Biochemist: The target is bacterial 6-carboxy-5,6,7,8-tetrahydropterin synthase: MRYSVCKTLTFEAAHRLLKDYSGKCSNNHGHSWVVDIEVEAEQLDEKGMVVDFSELKRLKQWIDDTLDHSTILWEKDPMCDYIRNSGQRIFVTQGNPTSEVIARIIFEKAQELFANERIRVSSVVVHETCTSRAAYKK

The starting design is an 82-residue minibinder: GRRERFLAVAKEFGREGDMSPEDRRDFEESVRRYEAVLNAPMPDAEKKRKLGFLINIMIAYVILDDSPDARRLREAGMRASQ

Here is the predicted structure of the unmutated complex.
């Protein structure tokens, strides 16, 4: 038996998939991304919670400081130099920044910020559109 | 200025550029958002960030395109971002 909570966060970002693609980048748009983070524990803390409210603020702050209003690109994408030269916000990934990769990045950050012996991050779901989503689970 | 120059170039590219109907629709939506942000009252740092984000969305359509129209759009975008 486990308790769980889900937190929904949002941010604006553009991305595109270039590695091993031919032709124009057909899916490279800015989106309002919706992220559902699920956290579980077998026991509640002394406040009756799975995760402290302050920990949730740390993840939101990291998203706001890092991903929000950024362009998320493969490290070898030629647009990286354009964006760096313009002074606008960029976030770089080793492979294509698919919704799956973005979900994993956010999962790993959430795990770094608040996982411990009692608390685990069980899933991150990233919605690119209202009809498509990707998840990273453990 | 530079921001208004980019708007004019982007509008022309949205009308005349070689794009699929879906890409043109999305590009022209980004042009409308850019114009709305340009004309909205807000702190300049916030305006610069939001306009730069929209420029980057539009530039992605042409980053590998060597045509004169694509180069013009990229150059206008760089100037407006700085």
């Amino acid at each position: 038996m486990r308790y769980s909570v889900c937190k929904t966060l949002t941010f604006e970002a553009a991305h595109r998939l270039l590695k091993d693609y031919s032709g124009k980048c057909s899916n490279n748009h800015g989106h309002s991304w919706v992220v559902d983070i699920e956290v579980e524990a077998e026991q509640l803390d002394e406040k009756g919670m799975v995760v402290d409210f302050s920990e949730l603020k740390r993840l939101k702050q990291w998203i706001d400081d890092t991903l929000d209003h950024s362009t998320i690109l493969w490290e070898k994408d030629p647009m990286c130099d354009y964006i760096r030269n313009s002074g606008q916000r960029i976030f770089v990934t080793q492979g294509n920044p698919t919704s799956e990769v973005i979900a994993r990045i956010i999962f790993e950050k959430a795990q770094e910020l608040f996982a411990n012996e009692r608390i685990r991050v069980s899933s991150v779901v990233v919605h690119e559109t209202c009809t498509s989503r990707a998840a990273y689970k453990k | 200025g530079r921001r208004e120059r980019f708007l004019a170039v982007a509008k022309e590219f949205g009308r005349e550029g070689d794009m699929s109907p879906e890409d043109r629709r999305d590009f022209e939506e980004s042009v409308r958002r850019y114009e709305a942000v340009l004309n909205a009252p807000m702190p300049d740092a916030e305006k610069k960030r939001k306009l730069g984000f929209l420029i980057n969305i539009m530039i992605a359509y042409v980053i590998l395109d060597d045509s004169p129209d694509a180069r013009r759009l990229r150059e206008a975008g760089m100037r407006a971002s700085q």

Where do they meet?

Structural biologist: Mainly along binder helices 3 and 4. On helix 3, F53 rests against target E12, A13, A14 and H69, while N56, I59 and A60 reach a largely hydrophobic patch around target M79, Y82 and I83. Helix 4 adds R74 and M78 beside target Y82. All structures and outcomes here are computed, without experimental confirmation.

Biochemist: With that as the parent sequence, what do binder mutations F53->E and R74->Y do?

Structural biologist: Predicted affinity decreases sharply. Binder F53 covered target A13 and A14, and binder R74 made a backbone hydrogen bond with target Y82; the variant has no reliable placement. Burying a carboxylate where a ring sat may be costly, though either mutation could be responsible.

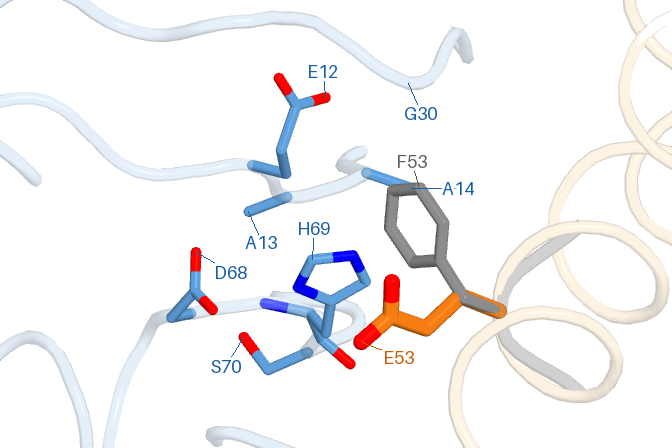
F53->E overlaid on the parent's pose near target E12, A14 and H69, with the old side chain gray, the new orange and target residues blue. Here and below, any dashes link polar atoms that lie close in one sampled model; a bond that most other predictions lack is treated as absent in the text.

Biochemist: And D18->E, R33->N and I59->F?

Structural biologist: This is a far poorer predicted binder, with an uncertain position. Binder D18 had no steady contact and R33 only grazed target E12, but binder I59 sat against target M79 and Y82, where a rigid ring may not fit.

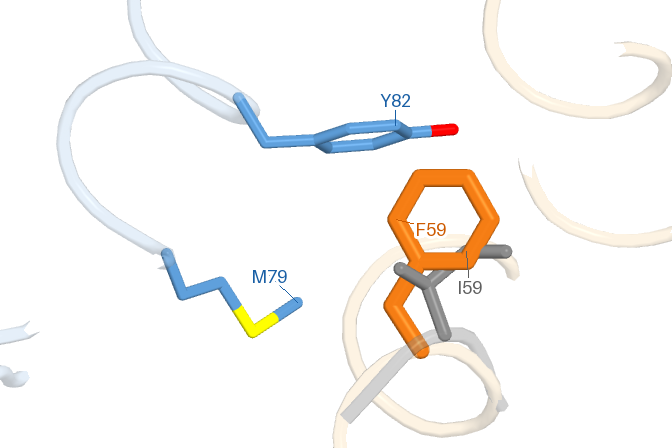
I59->F overlaid on the parent's pose, with target M79 and Y82.

Biochemist: What about I55->L with A60->E?

Structural biologist: The pair is expected to hurt greatly. Binder I55 merely brushed target Y82, whereas binder A60 nestled against target N28 and M79. The new contacts are unresolved, but glutamate plausibly brings too much bulk and charge.

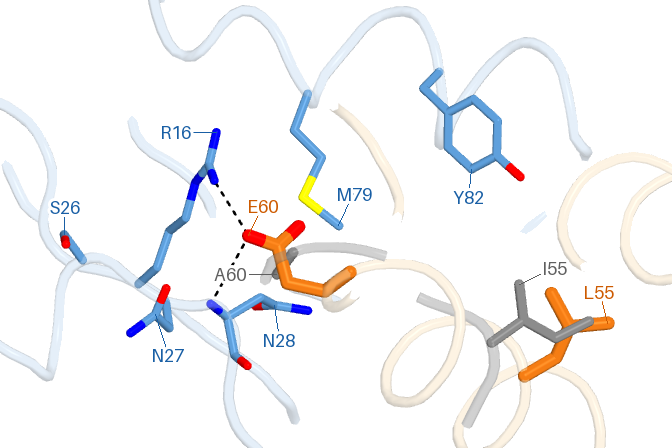
A60->E and I55->L, with target R16, N28, M79 and Y82.

Biochemist: D18->L, F53->L and A60->L?

Structural biologist: Predicted affinity falls steeply, and no clear complex emerges. Leucine is hydrophobic, but it may lack the flat face that binder F53 offered target H69, while overfilling the space beside target N28.

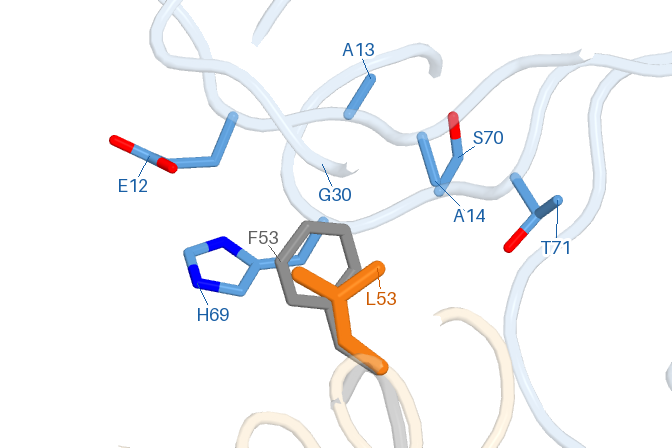
F53->L overlaid on the parent's pose, with target E12, A14 and H69.

Biochemist: How about I55->V, Y61->Q and L64->V?

Structural biologist: They give a much poorer predicted binder that cannot be placed reliably. Binder L64, in a loop, leaned on target P78, which the shorter valine might not reach. The other two made only glancing contacts, so the size of the loss is hard to explain.

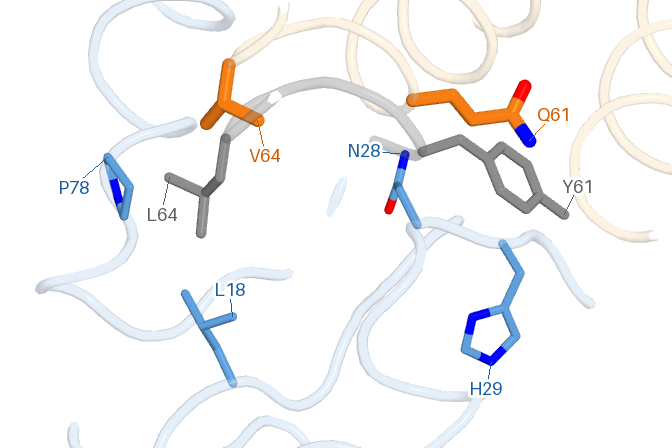
L64->V and Y61->Q, with target N28, H29 and P78.

Biochemist: F53->Y, A60->W and Y61->N?

Structural biologist: These are expected to hurt badly, leaving the binding mode undefined. Tryptophan probably crowds target N28 and M79 where alanine fitted, and tyrosine adds a hydroxyl that may lack a partner near target A14.

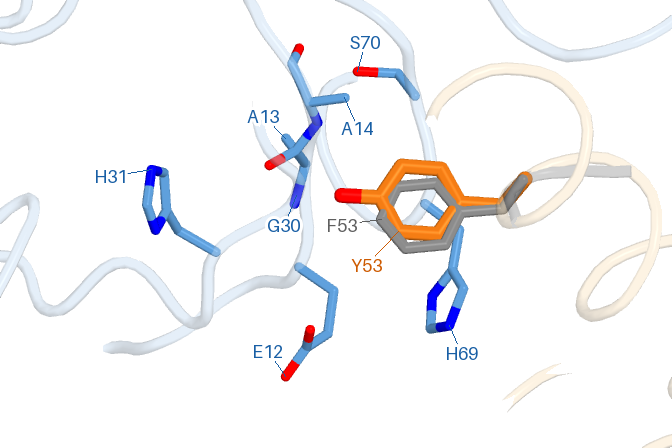
F53->Y overlaid on the parent's pose, with target E12, A14 and H69.

Biochemist: What happens with M19->Q and D26->N?

Structural biologist: Predicted affinity decreases, and the placement becomes doubtful. Neither binder M19, in a loop, nor D26, on helix 2, steadily touched the target, so contacts do not explain this.

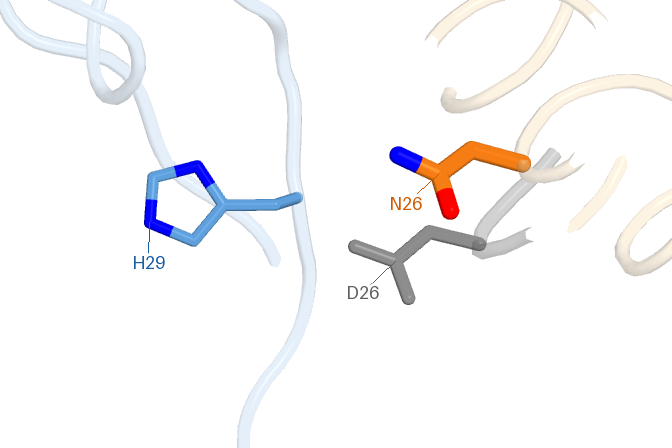
D26->N, with target H29.

Biochemist: And M19->W, N56->T and I59->D?

Structural biologist: That variant is a far poorer predicted binder, with no dependable geometry. Binder N56 lay against target I83, and binder I59 against target M79 and Y82. Aspartate is a likely liability, since it would shed water without finding a compensating charge on that patch.

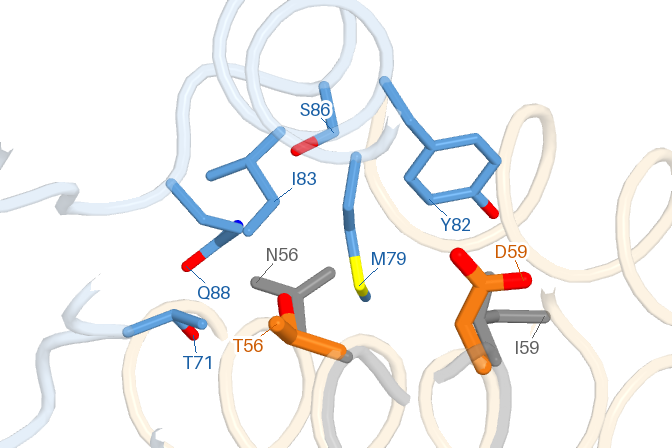
N56->T and I59->D overlaid on the parent's pose, with target M79, Y82 and I83.

Biochemist: D26->G with M78->L?

Structural biologist: Predicted affinity drops greatly, and the new contacts are unclear. Binder M78 spanned target Y82, N85 and S86, a surface that branched leucine may follow less well. Glycine could also loosen binder helix 2.

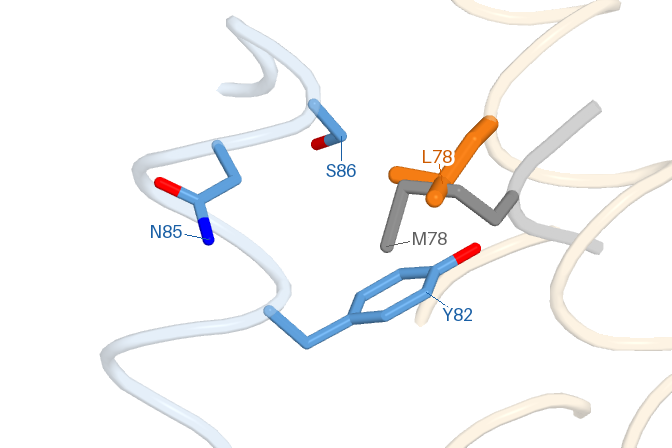
M78->L, with target Y82, N85 and S86.

Biochemist: What of F53->W and Y61->L?

Structural biologist: They are expected to hurt severely, with no convincing arrangement found. Binder Y61 only skimmed target N28, so I suspect tryptophan is too large for the spot by target A14 and H69, though its effect is not isolated.

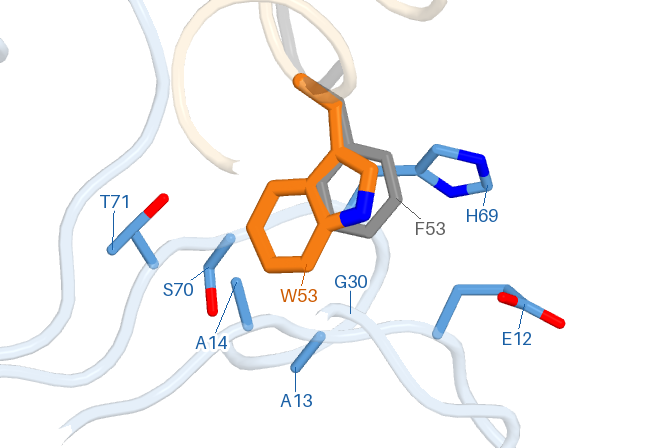
F53->W overlaid on the parent's pose, with target A14, G30 and H69.

Biochemist: D26->Q, G52->N and R74->K?

Structural biologist: The result is a much poorer predicted binder of uncertain orientation. Binder G52, on helix 3, just reached target Q88 and may have little room for a side chain. Lysine keeps arginine's charge but may lie less well against target Y82.

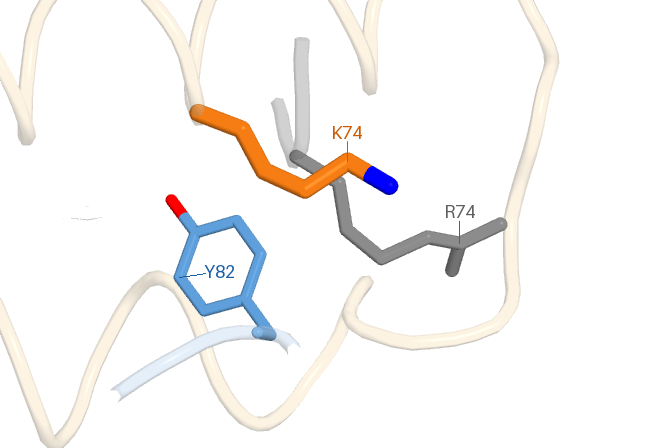
R74->K, with target Y82.

Biochemist: And D26->L with G52->L?

Structural biologist: Predicted affinity decreases heavily, without a trustworthy complex. Leucine at binder position 52 might hold helix 3 away from target Q88, while at 26 it replaces a charge that had no steady target partner.

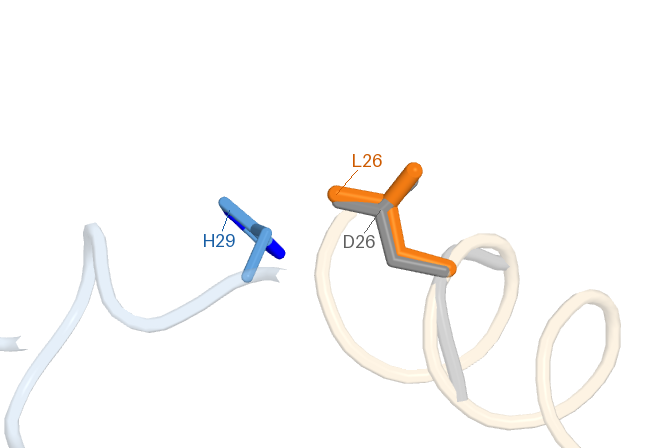
D26->L overlaid on the parent's pose, with target H29.

Biochemist: What do R49->K and N56->M do?

Structural biologist: Predicted affinity increases greatly, and this variant replaces the starting design as the parent sequence. Both sit on binder helix 3. K49 keeps arginine's contact with target H69 and adds a salt bridge to target D68. Where binder N56 met only target I83, M56 lies against target M79, Y82, I83 and Q88, with a backbone hydrogen bond to target N28. Binder S81 loses its contact with target S86.

Flexible, nonpolar methionine probably fills this patch better than a short amide, but the mutations share the credit.

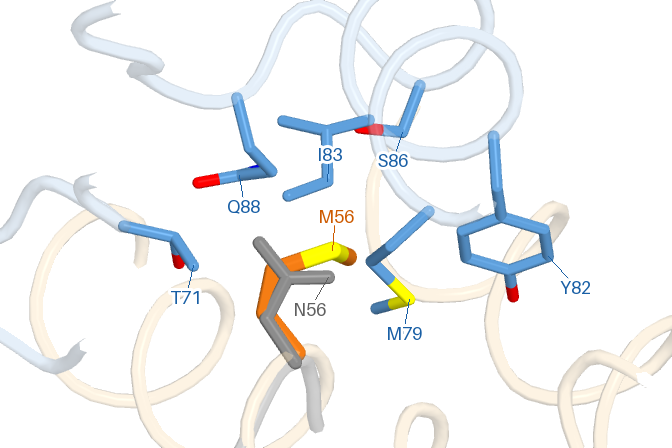
N56->M, with target M79, Y82, I83 and Q88.

Biochemist: On that parent sequence, what about K50->Y and I63->F?

Structural biologist: It is a poorer predicted binder. Binder Y50 settles against target H69, which lysine only grazed, and F63 in the binder loop meets target P78, M79 and Y82 as isoleucine did. Binder S81 regains target S86, but binder L64 and R74 lose their packing against target P78 and Y82, respectively. Those losses may outweigh the gains, and neither mutation is kept.

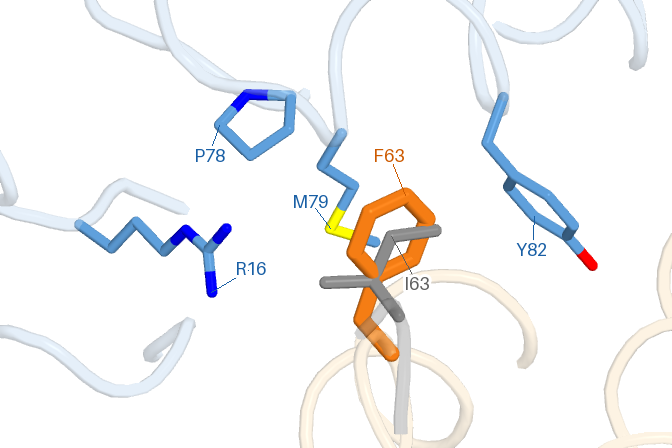
I63->F, with target P78, M79 and Y82.

Biochemist: K49->S, M56->L and A60->I?

Structural biologist: These are expected to hurt greatly, and the interface is left unresolved. Serine cannot form the salt bridge to target D68, leucine may not match methionine's reach around target I83, and isoleucine probably crowds target N28 and M79.

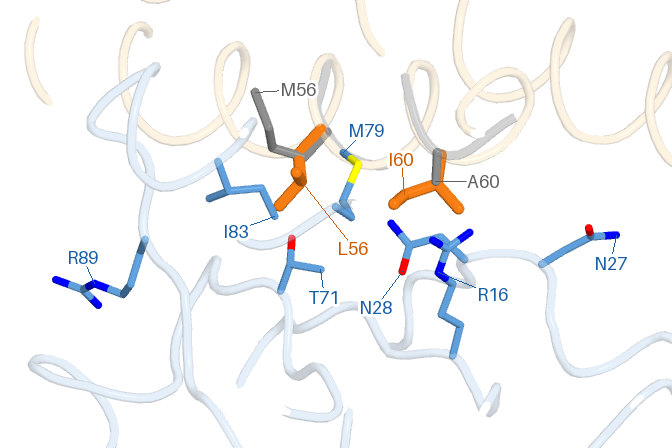
M56->L and A60->I overlaid on the parent's pose, with target N28, M79 and I83.

Biochemist: How do G52->S, I57->M and L64->A fare?

Structural biologist: Predicted affinity falls sharply, with no credible placement. Binder I57, on helix 3, rested on target A14, and binder L64 on target P78. Reshaping one contact and trimming the other may weaken both, while serine adds bulk near target Q88.

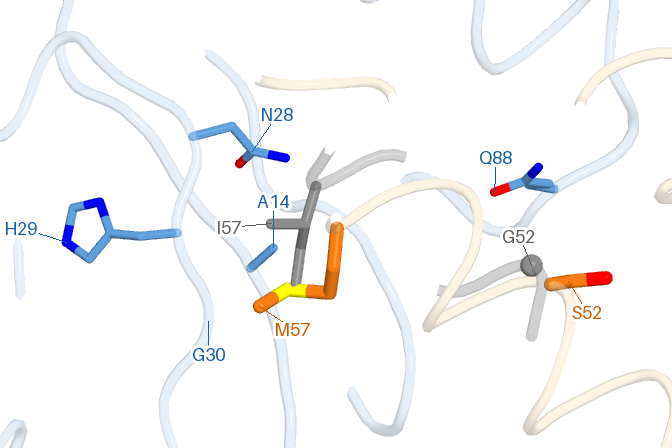
I57->M and G52->S, with target A14, G30 and Q88.

Biochemist: A60->L with L64->I?

Structural biologist: This is a far poorer predicted binder, whose contacts cannot be assigned. Isoleucine changes the shape facing target P78, but crowding at target N28 and M79 seems likelier, since every variant enlarging binder A60 has fared badly.

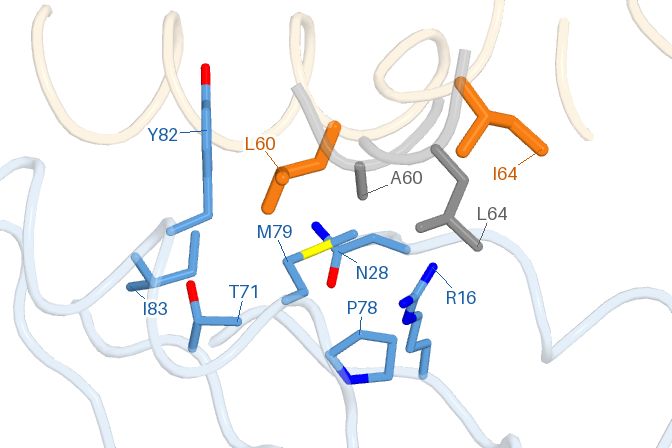
A60->L and L64->I, with target N28, P78 and M79.

Biochemist: And K50->E, A60->G and I63->F?

Structural biologist: Predicted affinity increases, and all three enter the parent sequence. Binder E50 presses against target H69 and hydrogen-bonds to it, where lysine hardly made contact; a carboxylate is a good acceptor for histidine. Binder G60 gives up alanine's packing on target N28 and M79 but restores a backbone hydrogen bond to target R16 seen in the starting design. Binder F63 keeps isoleucine's partners, and binder Y61 gains target N27.

In exchange, binder K49 loses its salt bridge, and binder M56 and L64 leave target M79 and P78, respectively. Because I63->F also appears in a poorer variant, its own contribution is unclear.

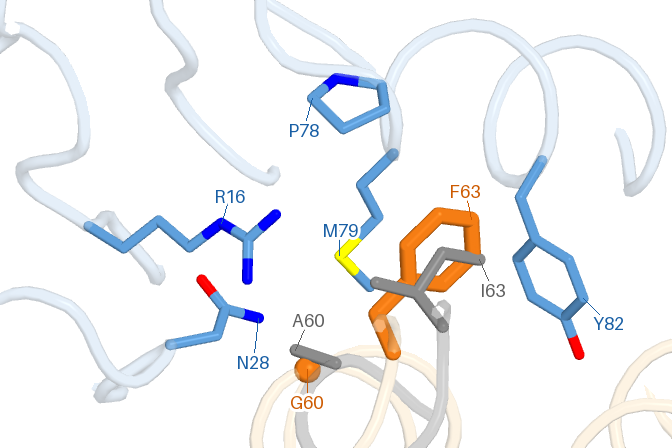
I63->F and A60->G, with target R16, N28, P78, M79 and Y82.

Biochemist: Which design is best overall?

Structural biologist: That one, a far better predicted binder than the start, carrying R49->K, K50->E, N56->M, A60->G and I63->F: GRRERFLAVAKEFGREGDMSPEDRRDFEESVRRYEAVLNAPMPDAEKKKELGFLIMIMIGYVFLDDSPDARRLREAGMRASQ

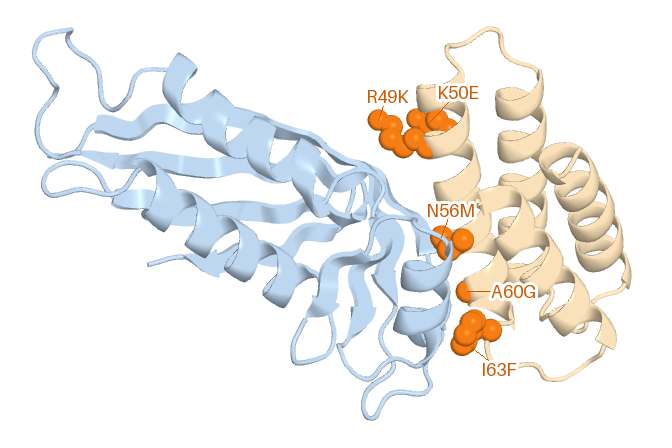
The final complex, with the target pale blue, the binder pale orange and side chains that differ from the start as orange spheres.

Biochemist: So what does this target want from a binder?

Structural biologist: The predictions favor a closely fitting hydrophobic face on helix 3. Binder F53 and I57 cover the region around target A14. Flexible M56, branched I59 and hydrophobic F63 on the binder gather around target Y82, joined by R74 and M78 from binder helix 4. They also favor a tiny residue at binder positions 52 and 60, and hydrogen-bonding partners nearby: binder E50 for target H69, and binder D23 for target N27. Binder K49 stays against target H69, although its salt bridge appears dispensable.

On the binder, they disfavor added bulk at 52 or 60, aspartate or phenylalanine at 59, and even similar replacements for F53. Every variant combines mutations, so these preferences for single positions remain inferences.